The target is the preprotein translocase subunit SecA from Bacteroidota, or possibly one domain of it.

Target sequence: MLENSCYCCSGKAFEICCQPFLRGNRTPLIPEELMRSRYTAYVLANVDYLLETTLPSKRELYSRREIERWAKNSHWQKLEIIETEENIVMFKAYYRDKKLRPFVHYERSVFEQQEGKWYYADGTIIE

Starting nanobody, numbered sequentially along the chain: QVQLQESGGGLVQAGGSLRLSCAASGGTSRIVIMAWFRQAPGKAREFAAGINLVIDDTDYEDSVKGRFTISRDNAKNTMYLQMNSLKPEDTAVYYCAAVLRFPSDLEDTLDEADYWGKGTQVTVSS

Predicted complex (target, then binder):
Amino acid sequence: MLENSCYCCSGKAFEICCQPFLRGNRTPLIPEELMRSRYTAYVLANVDYLLETTLPSKRELYSRREIERWAKNSHWQKLEIIETEENIVMFKAYYRDKKLRPFVHYERSVFEQQEGKWYYADGTIIE
Amino acid sequence: QVQLQESGGGLVQAGGSLRLSCAASGGTSRIVIMAWFRQAPGKAREFAAGINLVIDDTDYEDSVKGRFTISRDNAKNTMYLQMNSLKPEDTAVYYCAAVLRFPSDLEDTLDEADYWGKGTQVTVSS
């Protein structure tokens, strides 16, 4: 296994997987690419990227401080893509809280394309 | 585990130049930020310069802007600090730091640093 494996668990090296998206050298071409790069942004606590990739009309619904807190207080373990269909990605993010208690964030995420770019639009937690 | 080793410090006259190096070893692939801090005698440690290796963003403390330049050599896992037009008030121990996640601000790296080097002394005489 490569030491520089991408945080998103794709099996690719970081520098050819999520890093180009985080750096702005490439734009995600499909929702799954965007979802993987946003998961990586949570692991790295890159709050600017998370806000920039959220649909512009919905950014005010998200607290920068709350995003940062969740990203930094969570020990991110694994991303698992469950299903992709058109503009929908279903995924599980495995993490532990500050007390090391295990959690699974299971979400159905909706993405929208605006001016040729994909944005995160909405998400529903799945039990 | 990351280890950081500074070098390049020394004695120099005001107006002179020095180039500091910070060589990183160990698990360096996960480093997000590398930064230089300095601590003058009797003073708190303060941010001098930093680089975000993920997005290539850089920042400098105001008193060193235009005189100090941070750079890196990825092949050697080494960060450099080119210090020009040195002044006596630049006298300090210079520390290299590494952070594994984005700080709220590059200047806030002090509170969020995961690894520190041992420091290298820079002395600027009149």

All structures and binding effects described here are computed predictions, not measurements.

## Step 1: Position 57

Lysine in place of Asp57, in the binder's CDR2, is predicted to stabilize the complex. Neither side chain keeps a steady contact with the target, so direct contacts do not explain the gain, although the binder's pose shifts with the charge reversal. Lys57 is carried forward.

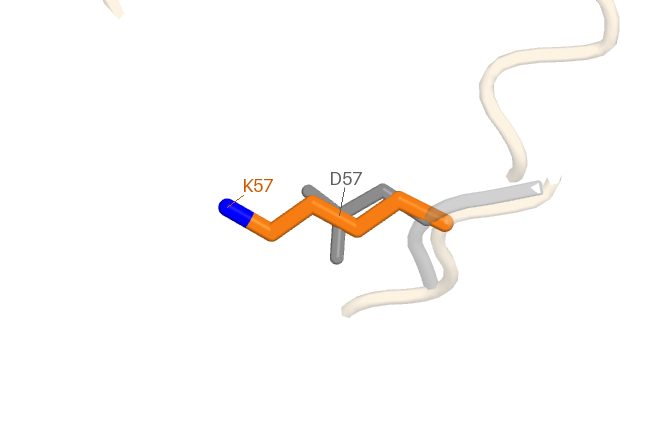
Lysine in place of Asp57, with the old side chain gray and the new one orange; target residues, blue in close-ups, are too distant to be drawn here. In every panel, a dashed line is a polar contact in that particular model; some don't hold up in repeat predictions, and the text doesn't count them.

## Step 2: Positions 53, 55 and 102

Isoleucine in place of Leu53 and leucine in place of Ile55 in CDR2, with methionine in place of Phe102 in CDR3, give a large predicted loss and are dropped.

The CDR2 positions, which only grazed the target, gain a backbone hydrogen bond to its Arg23 and packing on its Leu22, respectively. However, binder Val54 loses its Leu22 contact and binder Asp56 its salt bridge with Arg23. Met102 preserves the backbone hydrogen bonds to target Leu44 and Lys72 but packs only against Asn46, whereas the phenyl ring also covered Leu44 and Ala45. A flexible chain may cover this patch less well than a flat ring.

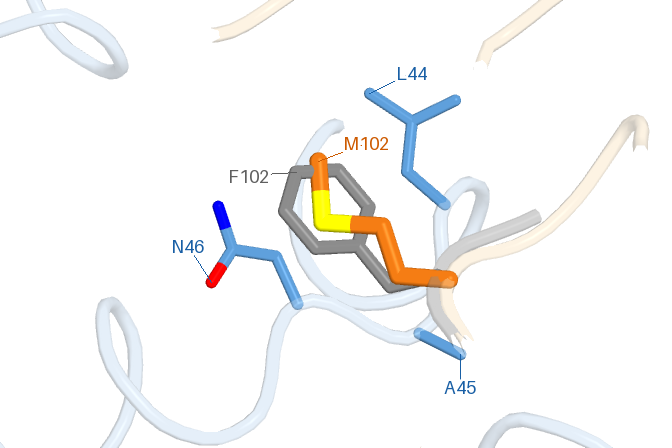
Methionine in place of Phe102, beside target Leu44, Ala45 and Asn46.

## Step 3: Positions 55 and 102

Leucine in place of Ile55 and methionine in place of Phe102 are computed to be strongly unfavorable together, and neither is kept. The binder cannot be placed reliably, so there are no new contacts to interpret. The comparison with step 2 shows that a large loss can occur without Ile53.

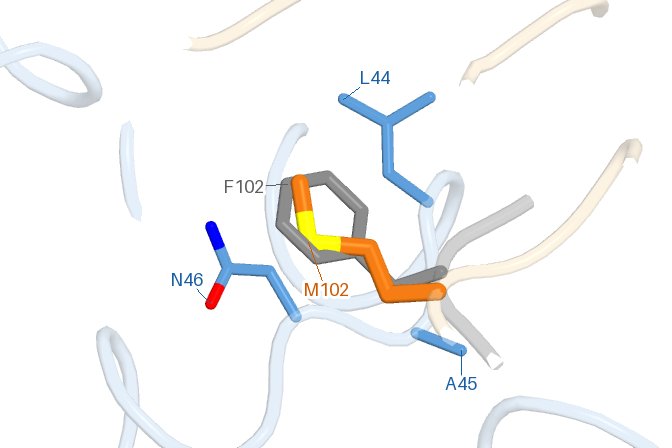
Methionine in place of Phe102, with target Leu44, Ala45 and Asn46.

## Step 4: Positions 53, 55 and 105

With isoleucine in place of Leu53, leucine in place of Ile55 and threonine in place of Asp105, the predicted effect is about neutral. The best design so far stands.

Ile53 and Leu55 again engage target Arg23 and Leu22, while binder Asp56 loses its salt bridge and binder Ser29 its packing on target Asn4. Position 105, in CDR3, has no lasting contact either way. Since the CDR2 pair is tolerated here, Met102 is the likeliest cause of the earlier losses.

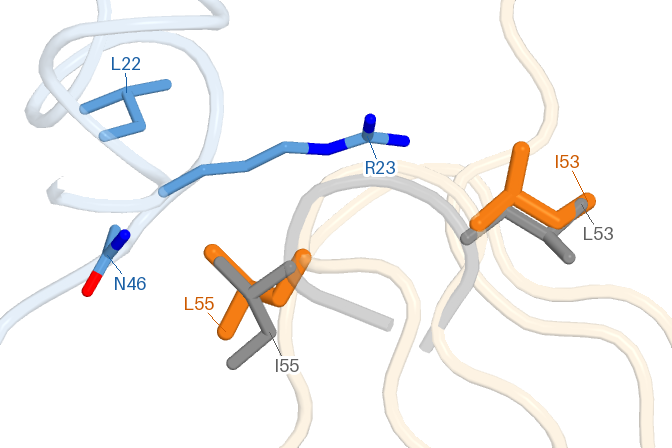
Leucine in place of Ile55 and isoleucine in place of Leu53, near target Leu22, Arg23 and Asn46.

## Step 5: Positions 54, 101 and 102

Tryptophan in place of Val54 in CDR2, with tryptophan in place of Arg101 and asparagine in place of Phe102 in CDR3, leaves predicted stability about unchanged. None is adopted.

The binder docks differently. Val54 lay against target Phe14, Leu22 and Leu44, whereas Trp54 meets Tyr7 and Val43. Arg101 hydrogen-bonded to the target backbone at Ala71 and Lys72, whereas Trp101 rests on Met1, Tyr7 and Cys9. Asn102 reaches target Cys9, Gln77 and Lys78. This tie therefore says little about what the original pose tolerates.

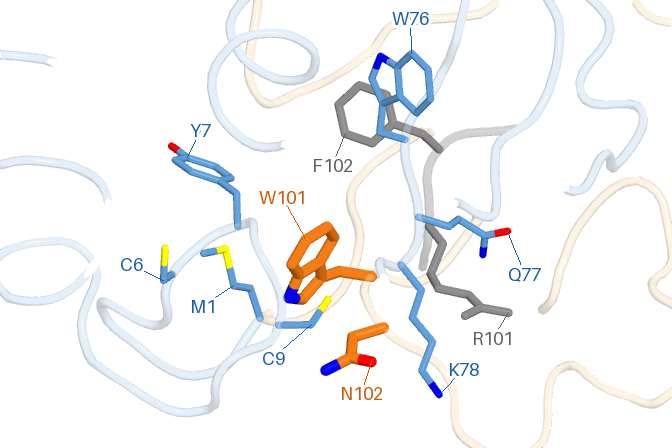
Tryptophan in place of Arg101 and asparagine in place of Phe102, with the old binder laid onto the new pose near target Met1, Tyr7, Cys9, Gln77 and Lys78.

## Step 6: Positions 55 and 101

Glutamate in place of Ile55 and tyrosine in place of Arg101 are predicted to destabilize the complex greatly, and are discarded. No dependable pose emerges. Losing arginine's hydrogen bonds or putting a charge near the target's nonpolar Leu22 could each be costly, but the two cannot be separated.

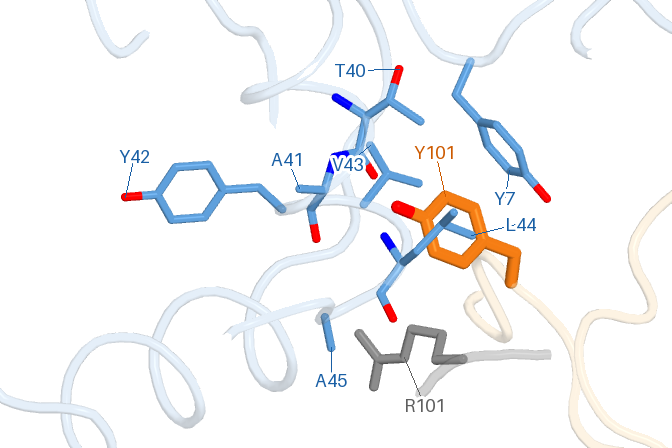
Tyrosine in place of Arg101, laid onto the earlier pose near target Tyr7, Val43, Leu44 and Ala45.

## Step 7: Position 102

Tyrosine in place of Phe102 brings a large predicted loss on its own, so phenylalanine stays. The pose shifts, and the ring leaves target Leu44, Ala45 and Asn46 for Cys9. The residue's backbone hydrogen bonds disappear, as does the bond from binder Arg101 to target Lys72. Tyrosine adds only a hydroxyl, which suggests that the original site lacks room or a polar partner for it.

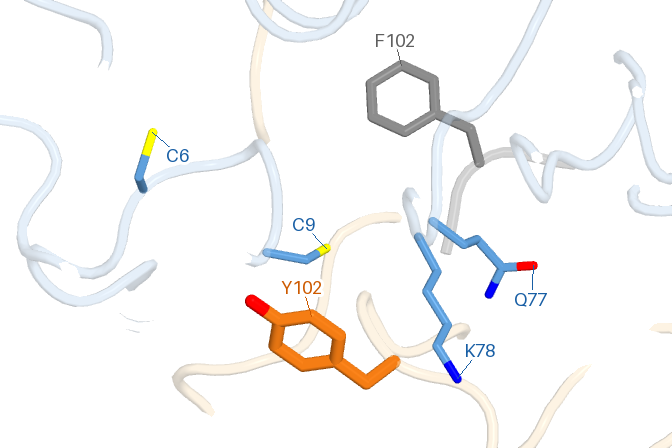
Tyrosine in place of Phe102, with the old binder laid onto the new pose near target Cys6, Cys9, Gln77 and Lys78.

## Step 8: Positions 53, 55 and 103

Isoleucine in place of Leu53, leucine in place of Ile55 and threonine in place of Pro103 are computed to be favorable. All three join the best design so far.

CDR2 again trades the Asp56 salt bridge for a backbone hydrogen bond to target Arg23 and packing on Leu22. In CDR3, Pro103 only brushed target Lys72, and Thr103 has no steady contact. Given the tie in step 4, removing proline may help by relaxing the backbone beside Phe102, though this substitution is not tested alone.

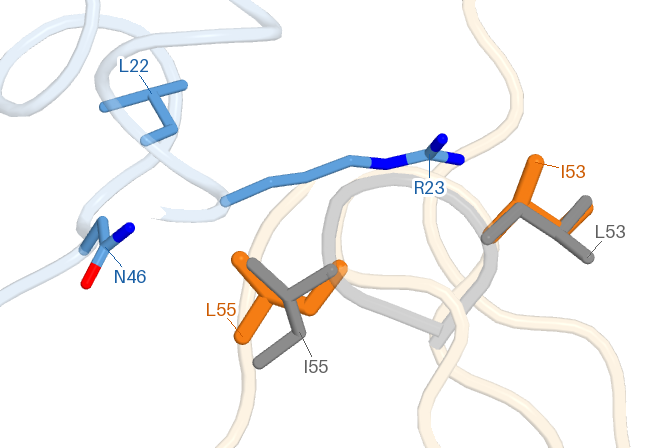
Leucine in place of Ile55 and isoleucine in place of Leu53, beside target Leu22, Arg23 and Asn46.

## Step 9: Positions 102 and 104

For valine in place of Phe102 and arginine in place of Ser104, the predicted effect is strongly negative, and both are rejected. In a different pose, Val102 contacts target Gln77 and Lys78, while position 104 swaps a faint contact with target Glu68 for one with Cys9. Valine may be too small to replace the ring against target Leu44, Ala45 and Asn46.

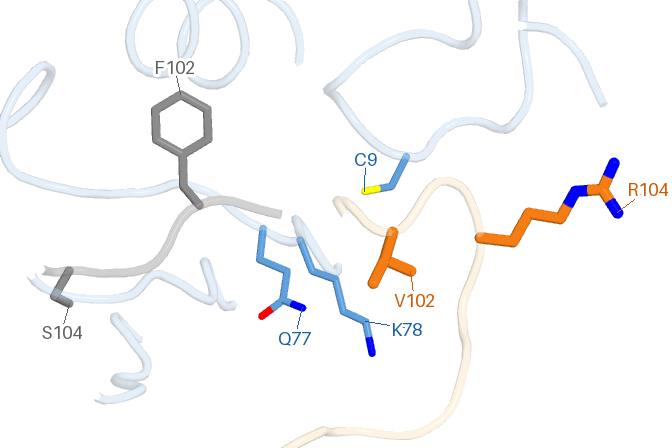
Valine in place of Phe102 and arginine in place of Ser104, with the old binder laid onto the new pose near target Cys9, Gln77 and Lys78.

## Step 10: Positions 26, 29 and 30

In CDR1, threonine in place of Gly26, tyrosine in place of Ser29 and leucine in place of Arg30 are predicted to destabilize the complex, and are not kept.

Positions 26 and 29 lose touch with target Glu3, including serine's hydrogen bond to its backbone. Leu30 lies against target Asn4 and Tyr7 but cannot replace arginine's bond to the Ser5 backbone. These polar losses may outweigh the new packing, which includes binder Arg101 on target Ala45.

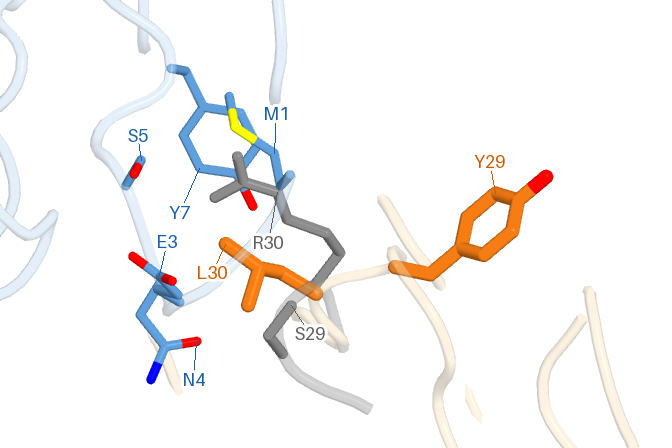
Leucine in place of Arg30 and tyrosine in place of Ser29, near target Met1, Glu3, Asn4, Ser5 and Tyr7.

## Step 11: Position 29

Alone, tyrosine in place of Ser29 is computed to be roughly neutral, and serine stays. Packing on target Glu3 and Asn4 seems to offset the lost hydrogen bond and binder Val54's lost contact with target Leu44. The loss in step 10 thus probably involves Thr26, Leu30 or the combination.

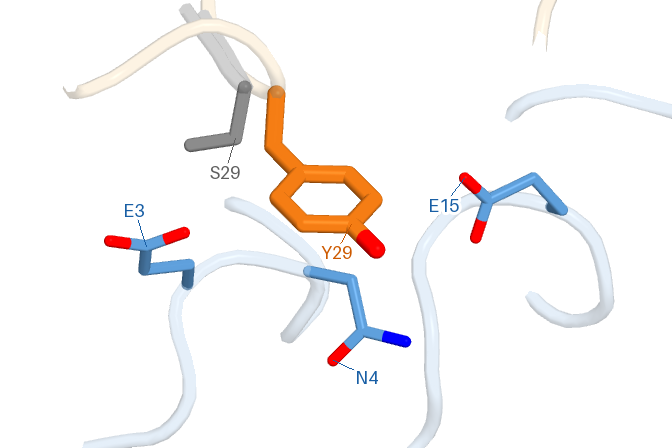
Tyrosine in place of Ser29, near target Glu3, Asn4 and Glu15.

## Step 12: Positions 99 and 100

Alanine in place of Val99 and methionine in place of Leu100, both in CDR3, yield a predicted gain and are carried forward. Before and after, position 99 has no steady target contact and position 100 only skims target Leu44. The contacts do not explain the result; an effect on the loop's own shape is possible.

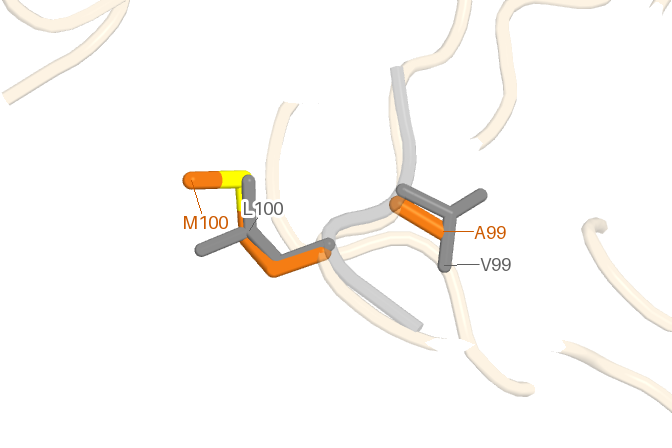
Methionine in place of Leu100 and alanine in place of Val99, with no target residue near enough to draw.

## Step 13: Positions 29, 55 and 102

Lysine in place of Ser29, tyrosine in place of Leu55 and glutamine in place of Phe102 are computed to be highly unfavorable, and are dropped. The pose is too uncertain to read. Polar glutamine is a plausible culprit, given the packing that the phenyl ring supplied, but all three CDRs change at once.

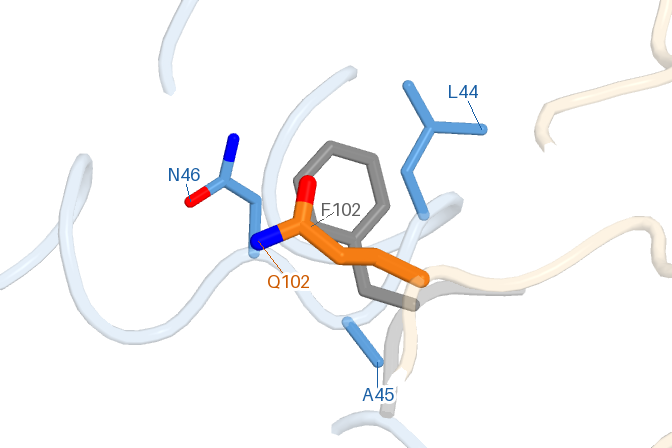
Glutamine in place of Phe102, with target Leu44, Ala45 and Asn46.

## Step 14: Positions 29, 55 and 110

Glycine in place of Ser29, threonine in place of Leu55 and lysine in place of Leu110 have a negative predicted effect, leaving the best design so far unchanged.

Gly29 lets go of target Glu3, and the smaller, more polar Thr55 only grazes target Leu22 and Arg23. Position 110, in CDR3, has no steady contact either way. Binder Ile53 loses its hydrogen bond, and Val54 exchanges target Leu44 for Leu22. The Asp56 salt bridge returns but apparently does not compensate.

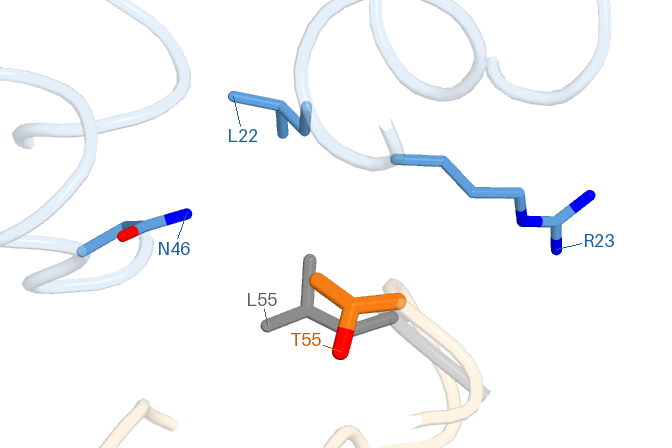
Threonine in place of Leu55, near target Leu22, Arg23 and Asn46.

## Step 15: Positions 54, 101 and 102

Glycine in place of Val54, with isoleucine in place of both Arg101 and Phe102, produces a large predicted loss and is not adopted. No reliable pose is found. The variant removes valine's nonpolar contacts, arginine's hydrogen-bond donors and the aromatic ring together, and any of these could matter.

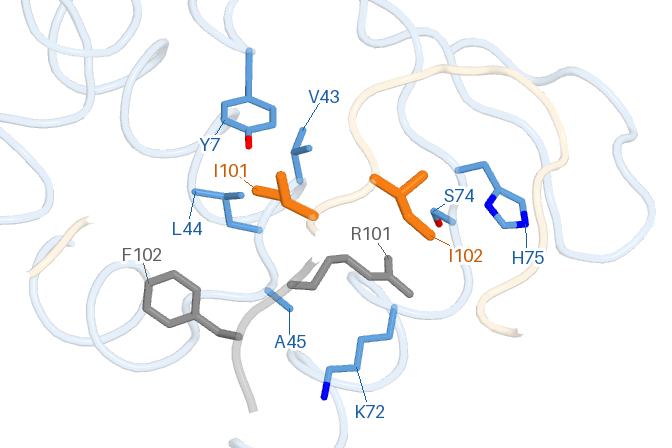
Isoleucine in place of Arg101 and Phe102, laid onto the earlier pose near target Val43, Leu44, Ala45 and Lys72.

## Step 16: Positions 29, 55 and 101

Leucine in place of Ser29, phenylalanine in place of Leu55 and tyrosine in place of Arg101 are predicted to destabilize the complex severely, and are discarded.

Leu29 leaves target Glu3 and scarcely reaches Met1, while Phe55 rests on target Leu22 and Arg23. Tyr101 packs against target Ala45 and Lys72 without arginine's bonds to the backbone. Binder Arg30 and Ile53 also lose hydrogen bonds, and Val54 loses target Leu44. Aromatic packing seems a poor exchange for this network.

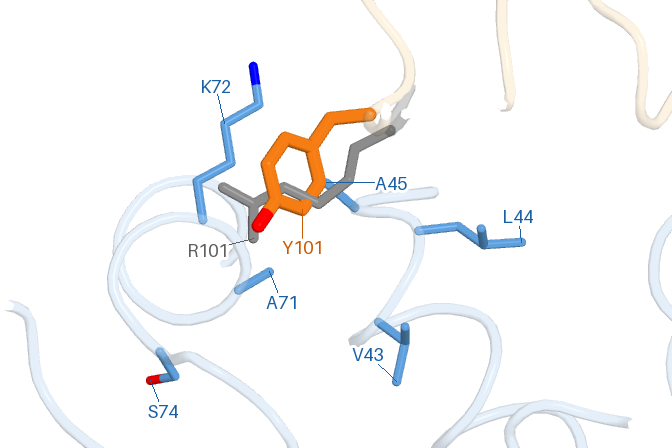
Tyrosine in place of Arg101, near target Leu44, Ala45, Ala71 and Lys72.

## What the target wants from a binder

The best design overall comes from step 12 and is predicted to form a far more stable complex than the starting nanobody, with a confidently modelled interface. It carries Ile53, Leu55, Lys57, Ala99, Met100 and Thr103.

Final sequence: QVQLQESGGGLVQAGGSLRLSCAASGGTSRIVIMAWFRQAPGKAREFAAGINIVLDKTDYEDSVKGRFTISRDNAKNTMYLQMNSLKPEDTAVYYCAAAMRFTSDLEDTLDEADYWGKGTQVTVSS

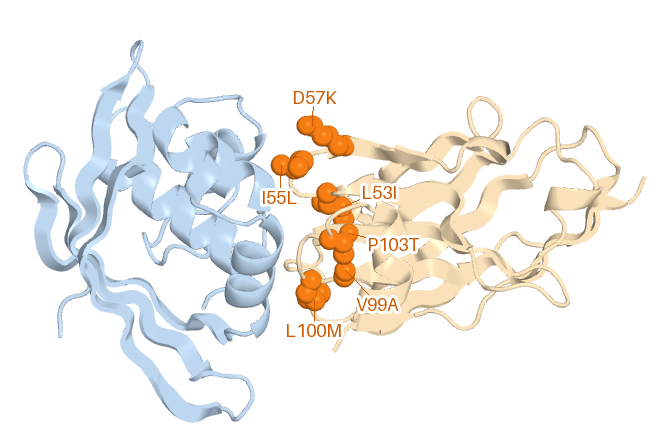
The whole final complex, with the target pale blue, the binder pale orange and side chains that differ from the start as orange spheres.

In CDR3, the predictions most clearly favor phenylalanine at 102, its ring against target Leu44, Ala45 and Asn46. They also favor arginine at 101, donating hydrogen bonds to the target backbone at Ala71 and Lys72, although it is never changed alone. Binder Glu112, untested, forms a salt bridge with target Lys72 but sits near the like-charged Glu68.

In CDR2, they favor aliphatic side chains: Val54 against target Phe14 and Leu44, Leu55 against Leu22, and Ile53 with its backbone bonded to Arg23. In CDR1, the preferred design keeps Ser29 and Arg30 as donors to the target backbone at Glu3 and Ser5, though tyrosine is tolerated at 29. Predicted gains also accompany substitutions at 57, 99, 100 and 103, which have little or no direct contact.

The predictions argue against replacing Phe102 or Arg101: every such variant fares far worse, except one that docks differently and only ties. More tentatively, they discourage polar or aromatic residues at 55, while the Asp56 salt bridge appears dispensable.